# Fitting a minibinder to an acidic, partly hydrophobic site

The target, a cytoplasmic protein or one domain of it, offers a site where hydrophobic side chains lie among acidic ones. A binder has to cover the former while leaving the latter either solvated or paired with polar partners.

Target sequence: MSFFNKVLYYFLRKFEYLLPARQLIIVNEDSLPDKMPLRSIILAREGTEDWCIGFKCPCGCERTIELLVIEEANPRWDYALDDNNLPSLYPSVWLKDGCQSHFWIKKGRVIWV

Starting minibinder, 69 residues: MKEVTAKEAYELYKQGVKIYLDKEDKTKIFFIRYNPKKGRYLLALYDKNGNPKTRPAYDGDILWAEENQ

Predicted starting complex, target first:
């Protein structure tokens, strides 16, 4: 990650509460798009079948985090939308390699552990 | 382990046979879904670091099946 990006994401992390809440975007595909948005959270759903959730790591390492939401997965993730369509993810996300980021997403906002 | 196509792997998977992505590191595919509209299989696995991964596979792609009876 470039020095400029490290500085940028340091400030984005510190000021998360001032930024627009992240939105859940449902794509009607069985996979994540090749080009991922910087802040939005993607749910790959085809028909009525959810497959996975993906988003760029909020630490700025440019990694795309992929979470399995299928019932057969262990570990697996679930999501909820509030009355304002803001997503929460359950459980927390804890990357075991790379940047090792650990955070919740609640009502469209990253809450760092 | 037996070399199989993804189509053969899916049939064996439905019968309870363990399917792997790679012979050498034995990365297990724990779930396979067929998408008839796109004509491809969706594979779910955890990589060596424990990270969840998904990937597509087409009929002729090579996977590995456990031979134990």

All structures and binding effects here are model predictions, and experiments might show something different. Each variant is made from, and compared with, the best design so far, called the template. Residues belong to the binder unless identified as the target's.

## L43F and T54Y

Q: Would L43F with T54Y disrupt binding?

A: Yes, predicted binding weakens. On strand 4, Thr54 hydrogen-bonds to target Glu66 through both side chain and backbone. Tyr54 reaches target Asp30, Cys52 and Leu68 but gives up that side-chain bond. Phe43 makes no lasting contact, so position 54 is the likelier, though unproven, cause.

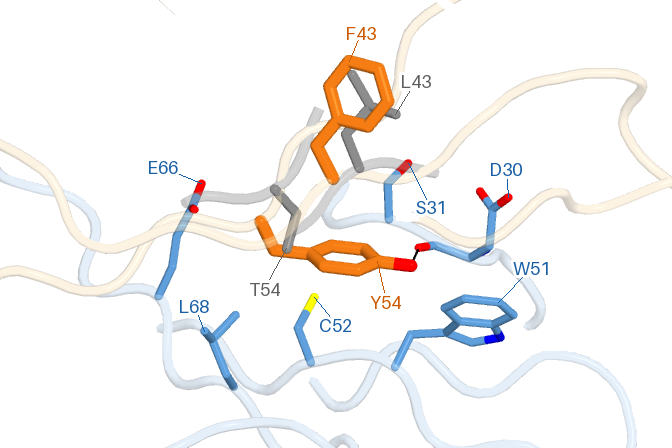
T54Y and L43F near target Trp51 and Glu66, with old side chains gray, new ones orange and target residues blue. Here and below, any dashes link polar atoms that lie close in one sampled model; the discussion ignores those that don't recur across predictions.

## R33L and R40N

Q: In which direction do R33L and R40N shift affinity?

A: Sharply downward, by prediction. Arg33 on strand 2 and Arg40 on strand 3 form salt bridges with target Glu49 and Asp30, respectively. With both charges gone, the binder cannot be placed reliably, suggesting that at least one bridge matters.

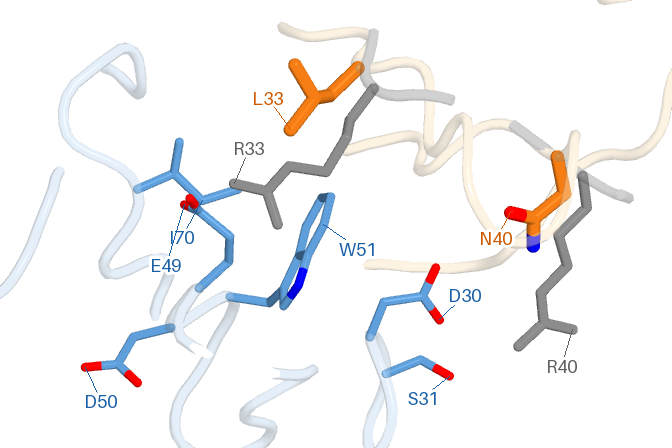
R33L and R40N near target Asp30, Glu49 and Trp51.

## Y46D and K53A

Q: Is the effect of Y46D with K53A positive, negative, or null?

A: Strongly negative for predicted affinity, with no dependable bound structure. Tyr46 on strand 3 rests against target Leu68 and hydrogen-bonds to the backbone of target Asn74 and Pro75, while Lys53 only grazes target Glu66. Losing the ring and adding acid near an acidic surface plausibly costs most.

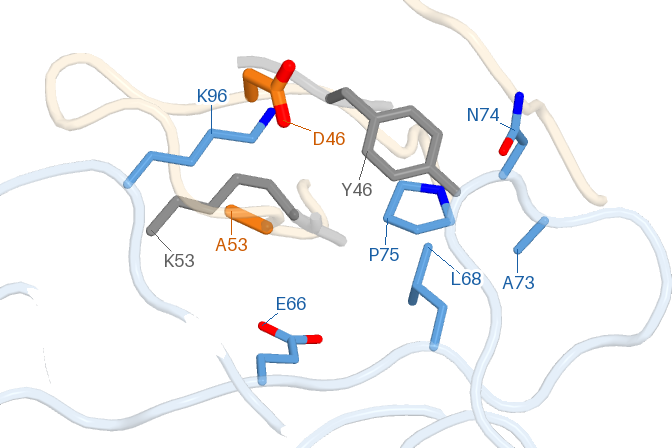
Y46D and K53A near target Glu66, Leu68, Asn74 and Pro75.

## K38R

Q: Explain briefly how K38R changes binding.

A: It leaves predicted binding about as is. The loop residue Lys38 pairs with target Glu29, and arginine adds bridges to target Asp30 and Glu46. These bring no evident benefit, so the starting design remains the template.

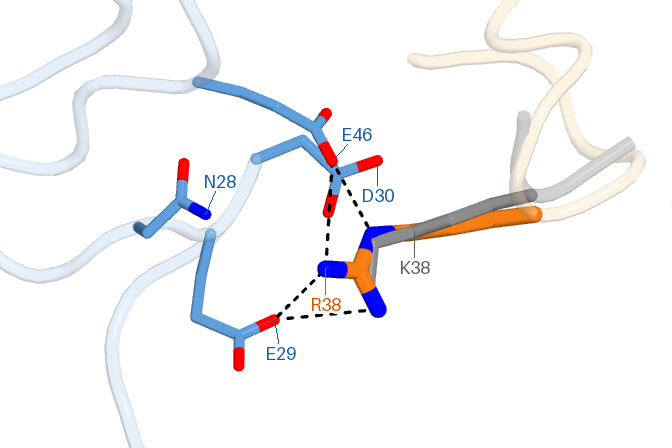
K38R near target Glu29, Asp30 and Glu46.

## K38H and N49K

Q: Would K38H with N49K disrupt binding?

A: Yes, modelled binding suffers. His38 makes a hydrogen bond to target Glu29 in place of the salt bridge, and Lys49, in another loop, loses asparagine's hydrogen bond to target Asp97. Either could be responsible, and a new bridge from Lys37 to target Glu46 apparently fails to compensate.

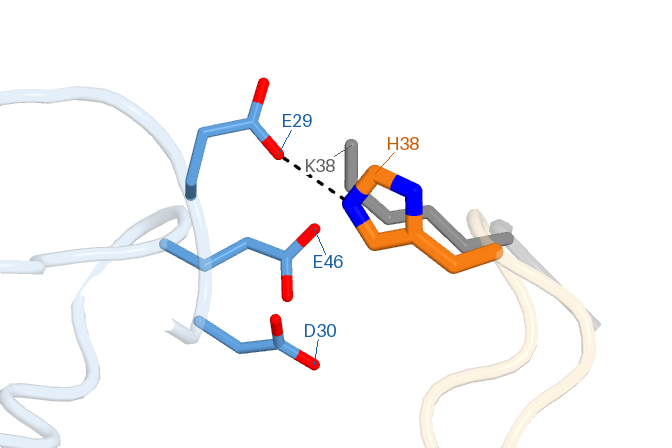
K38H near target Glu29, Asp30 and Glu46.

## N49K

Q: Predict the direction in which N49K alone shifts affinity.

A: Downward; affinity is expected to drop. Lys49 still touches target Asp97, but no salt bridge replaces the lost hydrogen bond, and Phe30 and Phe31 lose some packing. Opposite charges seem insufficient without suitable geometry.

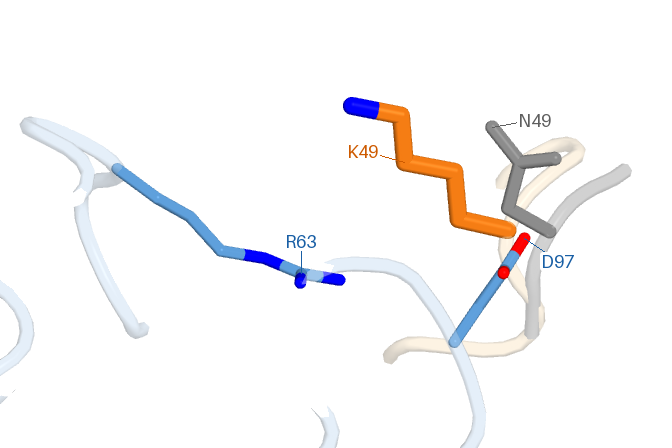
N49K near target Arg63 and Asp97, with the old binder laid onto the new pose.

## A44P

Q: Is the effect of A44P positive, negative, or null?

A: Strongly negative in the model, which finds no reliable docking. Ala44 sits on strand 3 against target Leu68. Proline lacks an amide hydrogen and constrains the backbone, so it probably distorts the sheet.

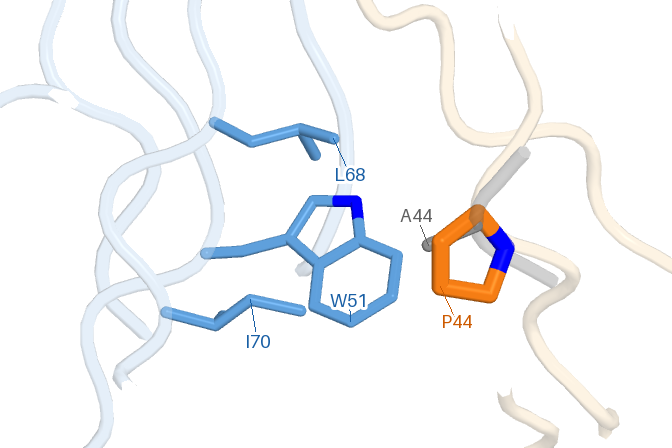
A44P laid onto the earlier design's pose, near target Trp51, Leu68 and Ile70.

## F31E and T54S

Q: How do F31E and T54S change binding?

A: They severely erode predicted binding and leave the complex uncertain. Phe31 on strand 2 lies against target Trp51, Ile70 and Glu72, where glutamate would face hydrophobic groups and a like charge. Serine also lacks the methyl group of Thr54, so both may contribute.

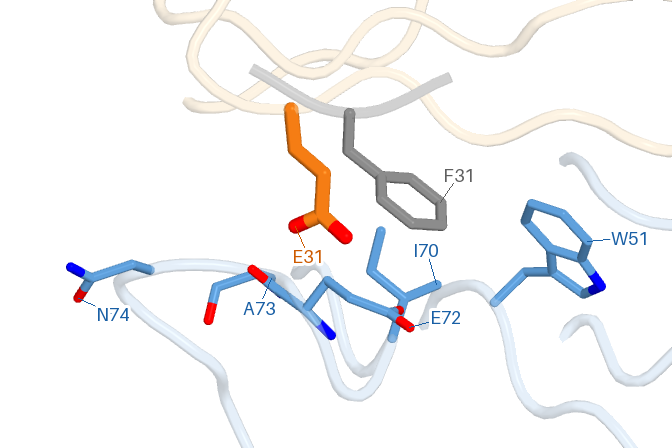
F31E near target Trp51, Ile70 and Glu72.

## L42I

Q: Would L42I disrupt binding?

A: Yes, computed binding weakens. Both isomers contact target Asp30 and Trp51 from strand 3, but with isoleucine, Phe30, Phe31 and Tyr46 each lose some packing. Branching nearer the backbone may nudge the surfaces out of fit.

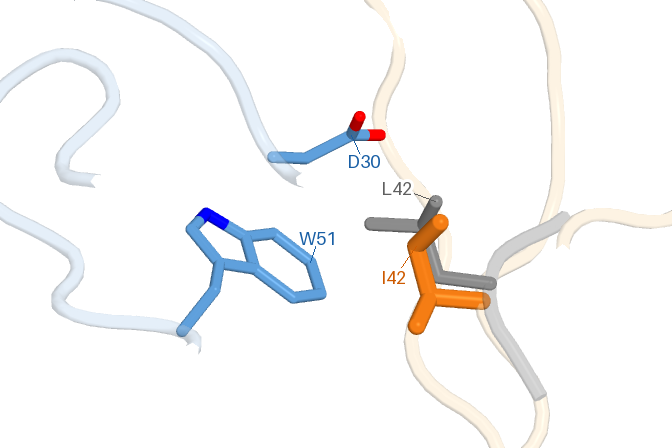
L42I near target Asp30 and Trp51.

## R33D, L42V and N51I

Q: Which way do R33D, L42V and N51I shift affinity?

A: Downward, by prediction, with no trustworthy placement. Asp33 would confront target Glu49, formerly a salt-bridge partner. Val42 branches as isoleucine does, and Ile51 on strand 4 cannot keep asparagine's hydrogen bond to target Asp97. Their effects cannot be separated.

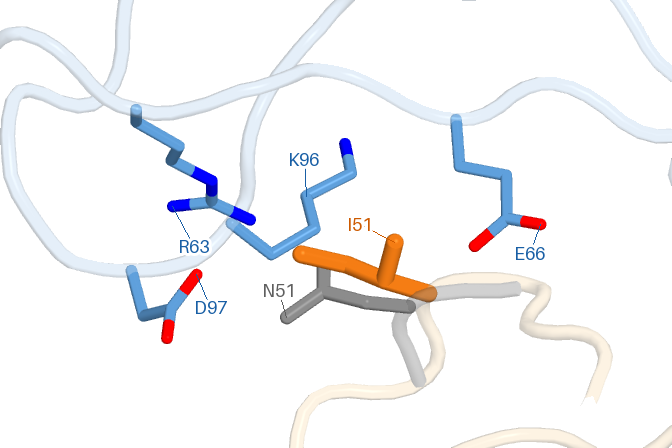
N51I laid onto the earlier design's pose, near target Arg63 and Asp97.

## L42A, L45Y and P52Q

Q: Is the effect of L42A, L45Y and P52Q positive, negative, or null?

A: Positive; predicted affinity rises, and all three enter the template. On strand 4, Gln52 keeps proline's packing against target Leu68 and Trp77 and adds hydrogen bonds to the backbone of target Leu68 and Pro75. The smaller Ala42 still meets target Asp30 and Trp51, while Tyr45 has no persistent contact. Elsewhere, Arg40 gains a bridge to target Glu29. Glutamine's bonds are a plausible explanation, but no mutation is isolated.

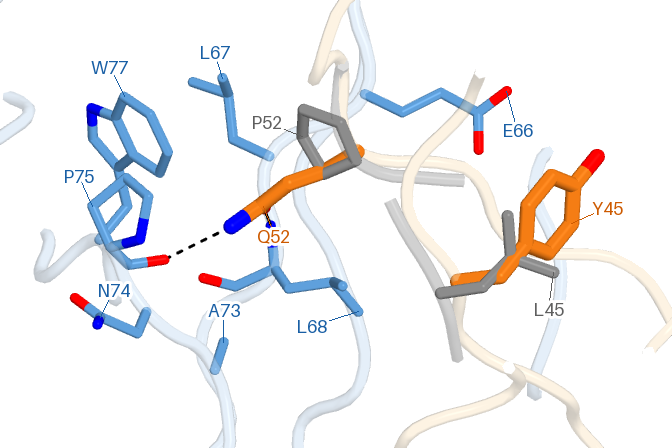
P52Q and L45Y near target Leu68, Pro75 and Trp77.

## N51E and Q52P

Q: Explain briefly how N51E and Q52P change binding.

A: They greatly erode modelled binding, and no convincing complex emerges. Proline cannot make glutamine's bonds to the target backbone. Asn51 now hydrogen-bonds to target Arg63 and Asp97, and glutamate may repel the latter. Since the starting design docks with Pro52, the acid probably shares responsibility.

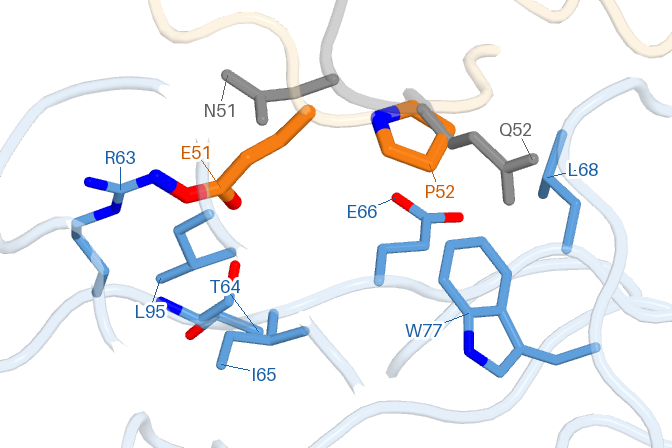
Q52P and N51E near target Arg63, Leu68 and Trp77.

## F31N, K38H and K53Y

Q: Would F31N, K38H and K53Y disrupt binding?

A: Yes, severely in the model, leaving the binder's position unresolved. The variant removes the ring against target Trp51 and Ile70, the charge paired with target Glu29, and a lysine near target Glu66. These losses may add up.

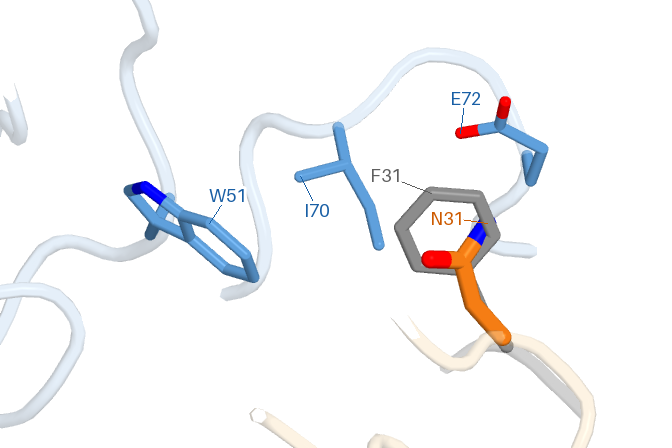
F31N near target Trp51, Ile70 and Glu72.

## K38R on the current template

Q: Predict the direction in which K38R shifts affinity here.

A: Upward; predicted affinity rises, and Arg38 joins the template. It keeps lysine's bridge to target Glu29, adds one to target Glu46, and hydrogen-bonds to the backbone of target Asn28. The broad guanidinium group suits such clustered acceptors. Its earlier neutral result suggests that the benefit depends on the surrounding interface.

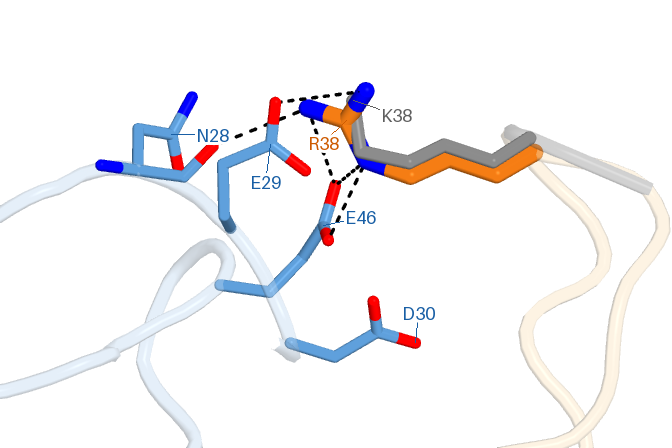
K38R near target Asn28, Glu29 and Glu46.

## R55K and Y58K

Q: Is the effect of R55K with Y58K positive, negative, or null?

A: Positive for computed affinity, and both are kept. Neither position 55 on strand 4 nor position 58 in a loop holds a target contact, before or after. Nearby, Thr54 gains packing against target Cys52 and Pro56 against target Ser31, but the contacts do not clearly explain the gain.

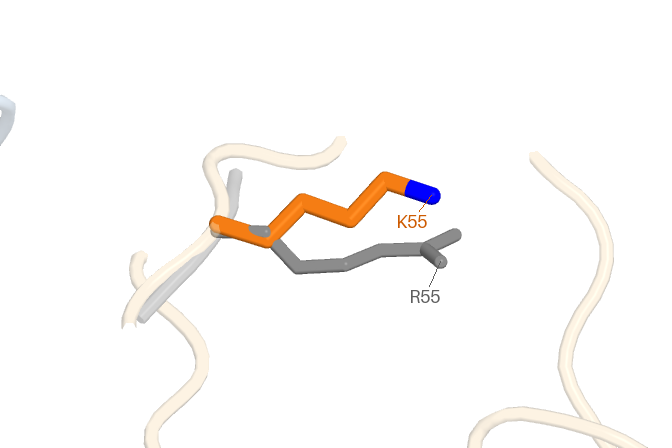
R55K, with no target residue close enough to draw.

## F31S and K53D

Q: How do F31S and K53D change binding?

A: They sharply erode predicted binding, with no credible docked arrangement. Serine is too small to cover target Trp51 and Ile70 as Phe31 does, and Asp53 would put an acid where lysine brushes target Glu66. Either may hurt.

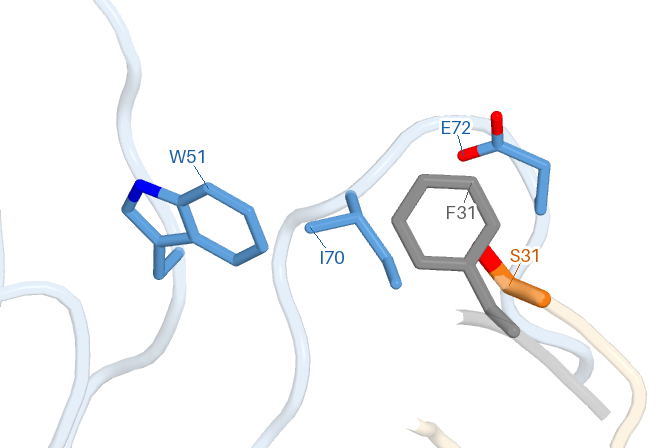
F31S near target Trp51, Ile70 and Glu72.

## Q52T

Q: Would Q52T disrupt binding?

A: Yes, predicted binding falls steeply. Thr52 still touches target Leu68 but loses the contact with target Trp77 and the hydrogen bonds to the backbone of target Leu68 and Pro75. This single mutation shows that Gln52 matters in this template, probably because its amide reaches where threonine cannot.

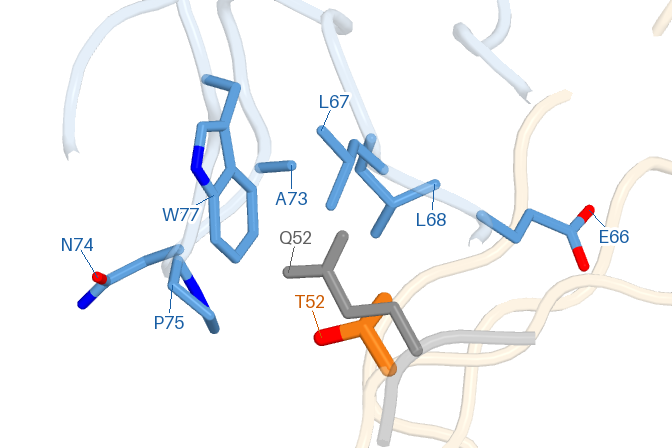
Q52T near target Leu68, Pro75 and Trp77.

## F30Y and Y46R

Q: Which way do F30Y and Y46R shift affinity?

A: Far downward in the model, with the bound geometry in doubt. Phe30 on strand 2 nestles against target Leu68, Glu72 and Ala73, where an added hydroxyl may not fit. Arg46 may fail to reproduce tyrosine's bond to the backbone of target Asn74. Neither is tested alone.

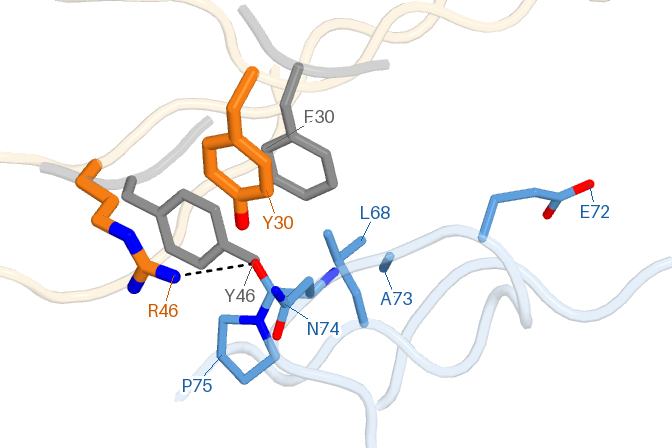
F30Y and Y46R near target Leu68, Ala73 and Asn74.

## F31N, R40K and A42N

Q: Is the effect of F31N, R40K and A42N positive, negative, or null?

A: Strongly negative for predicted affinity, without a reliable structure. Polar amides replace nonpolar side chains that touch target Trp51, and lysine may not span target Glu29 and Asp30 as Arg40 does. Every variant lacking Phe31 fares much worse, though each also carries other mutations.

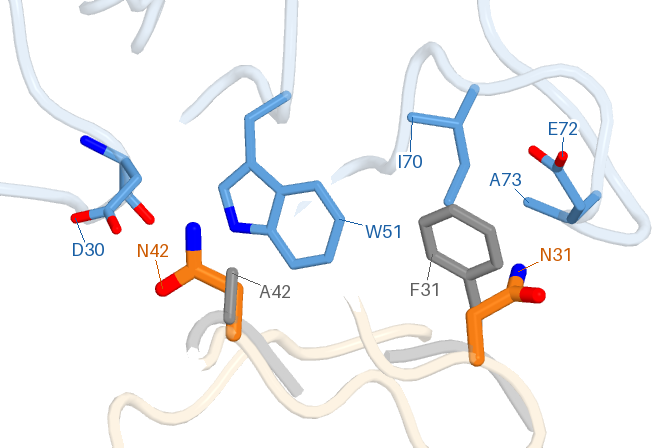
F31N and A42N laid onto the earlier design's pose, near target Asp30, Trp51 and Ile70.

## L42A, L45Y, P52Q, K38R, R55K and Y58K together

The best design carries these six mutations and is predicted to bind far better than the start.

Final sequence: MKEVTAKEAYELYKQGVKIYLDKEDKTKIFFIRYNPKRGRYALAYYDKNGNQKTKPAKDGDILWAEENQ

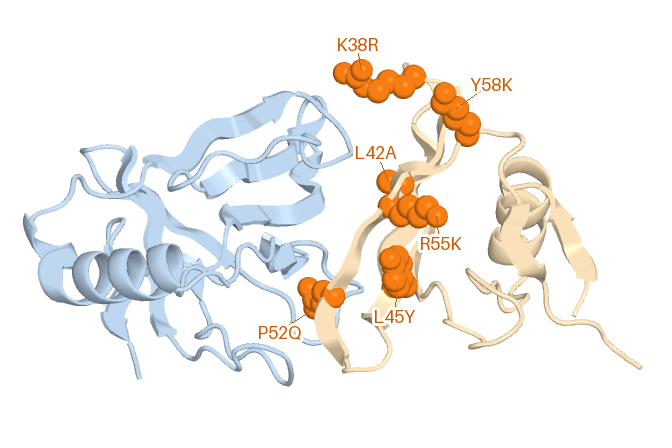
The final complex, with the target pale blue, the binder pale orange and side chains that differ from the start as orange spheres.

## What this target wants

The predictions favor a sheet that lays nonpolar side chains over target Trp51, Leu68 and Ile70: aromatic Phe30 and Phe31, with small Ala42 and Ala44. Beside this core they favor arginines at 33, 38 and 40, facing target Glu29, Asp30, Glu46 and Glu49.

They also favor neutral hydrogen-bonding groups of suitable length. The clearest case is Gln52, which reaches the target backbone, as does Tyr46. Asn49 and Asn51 engage target Asp97, and Thr54 engages target Glu66.

Single mutations argue against proline at 44, isoleucine at 42, lysine at 49 and threonine at 52. Combined mutations argue, less specifically, against removing the rings at 31 and 46, stripping the arginines, or adding acids opposite this already acidic site.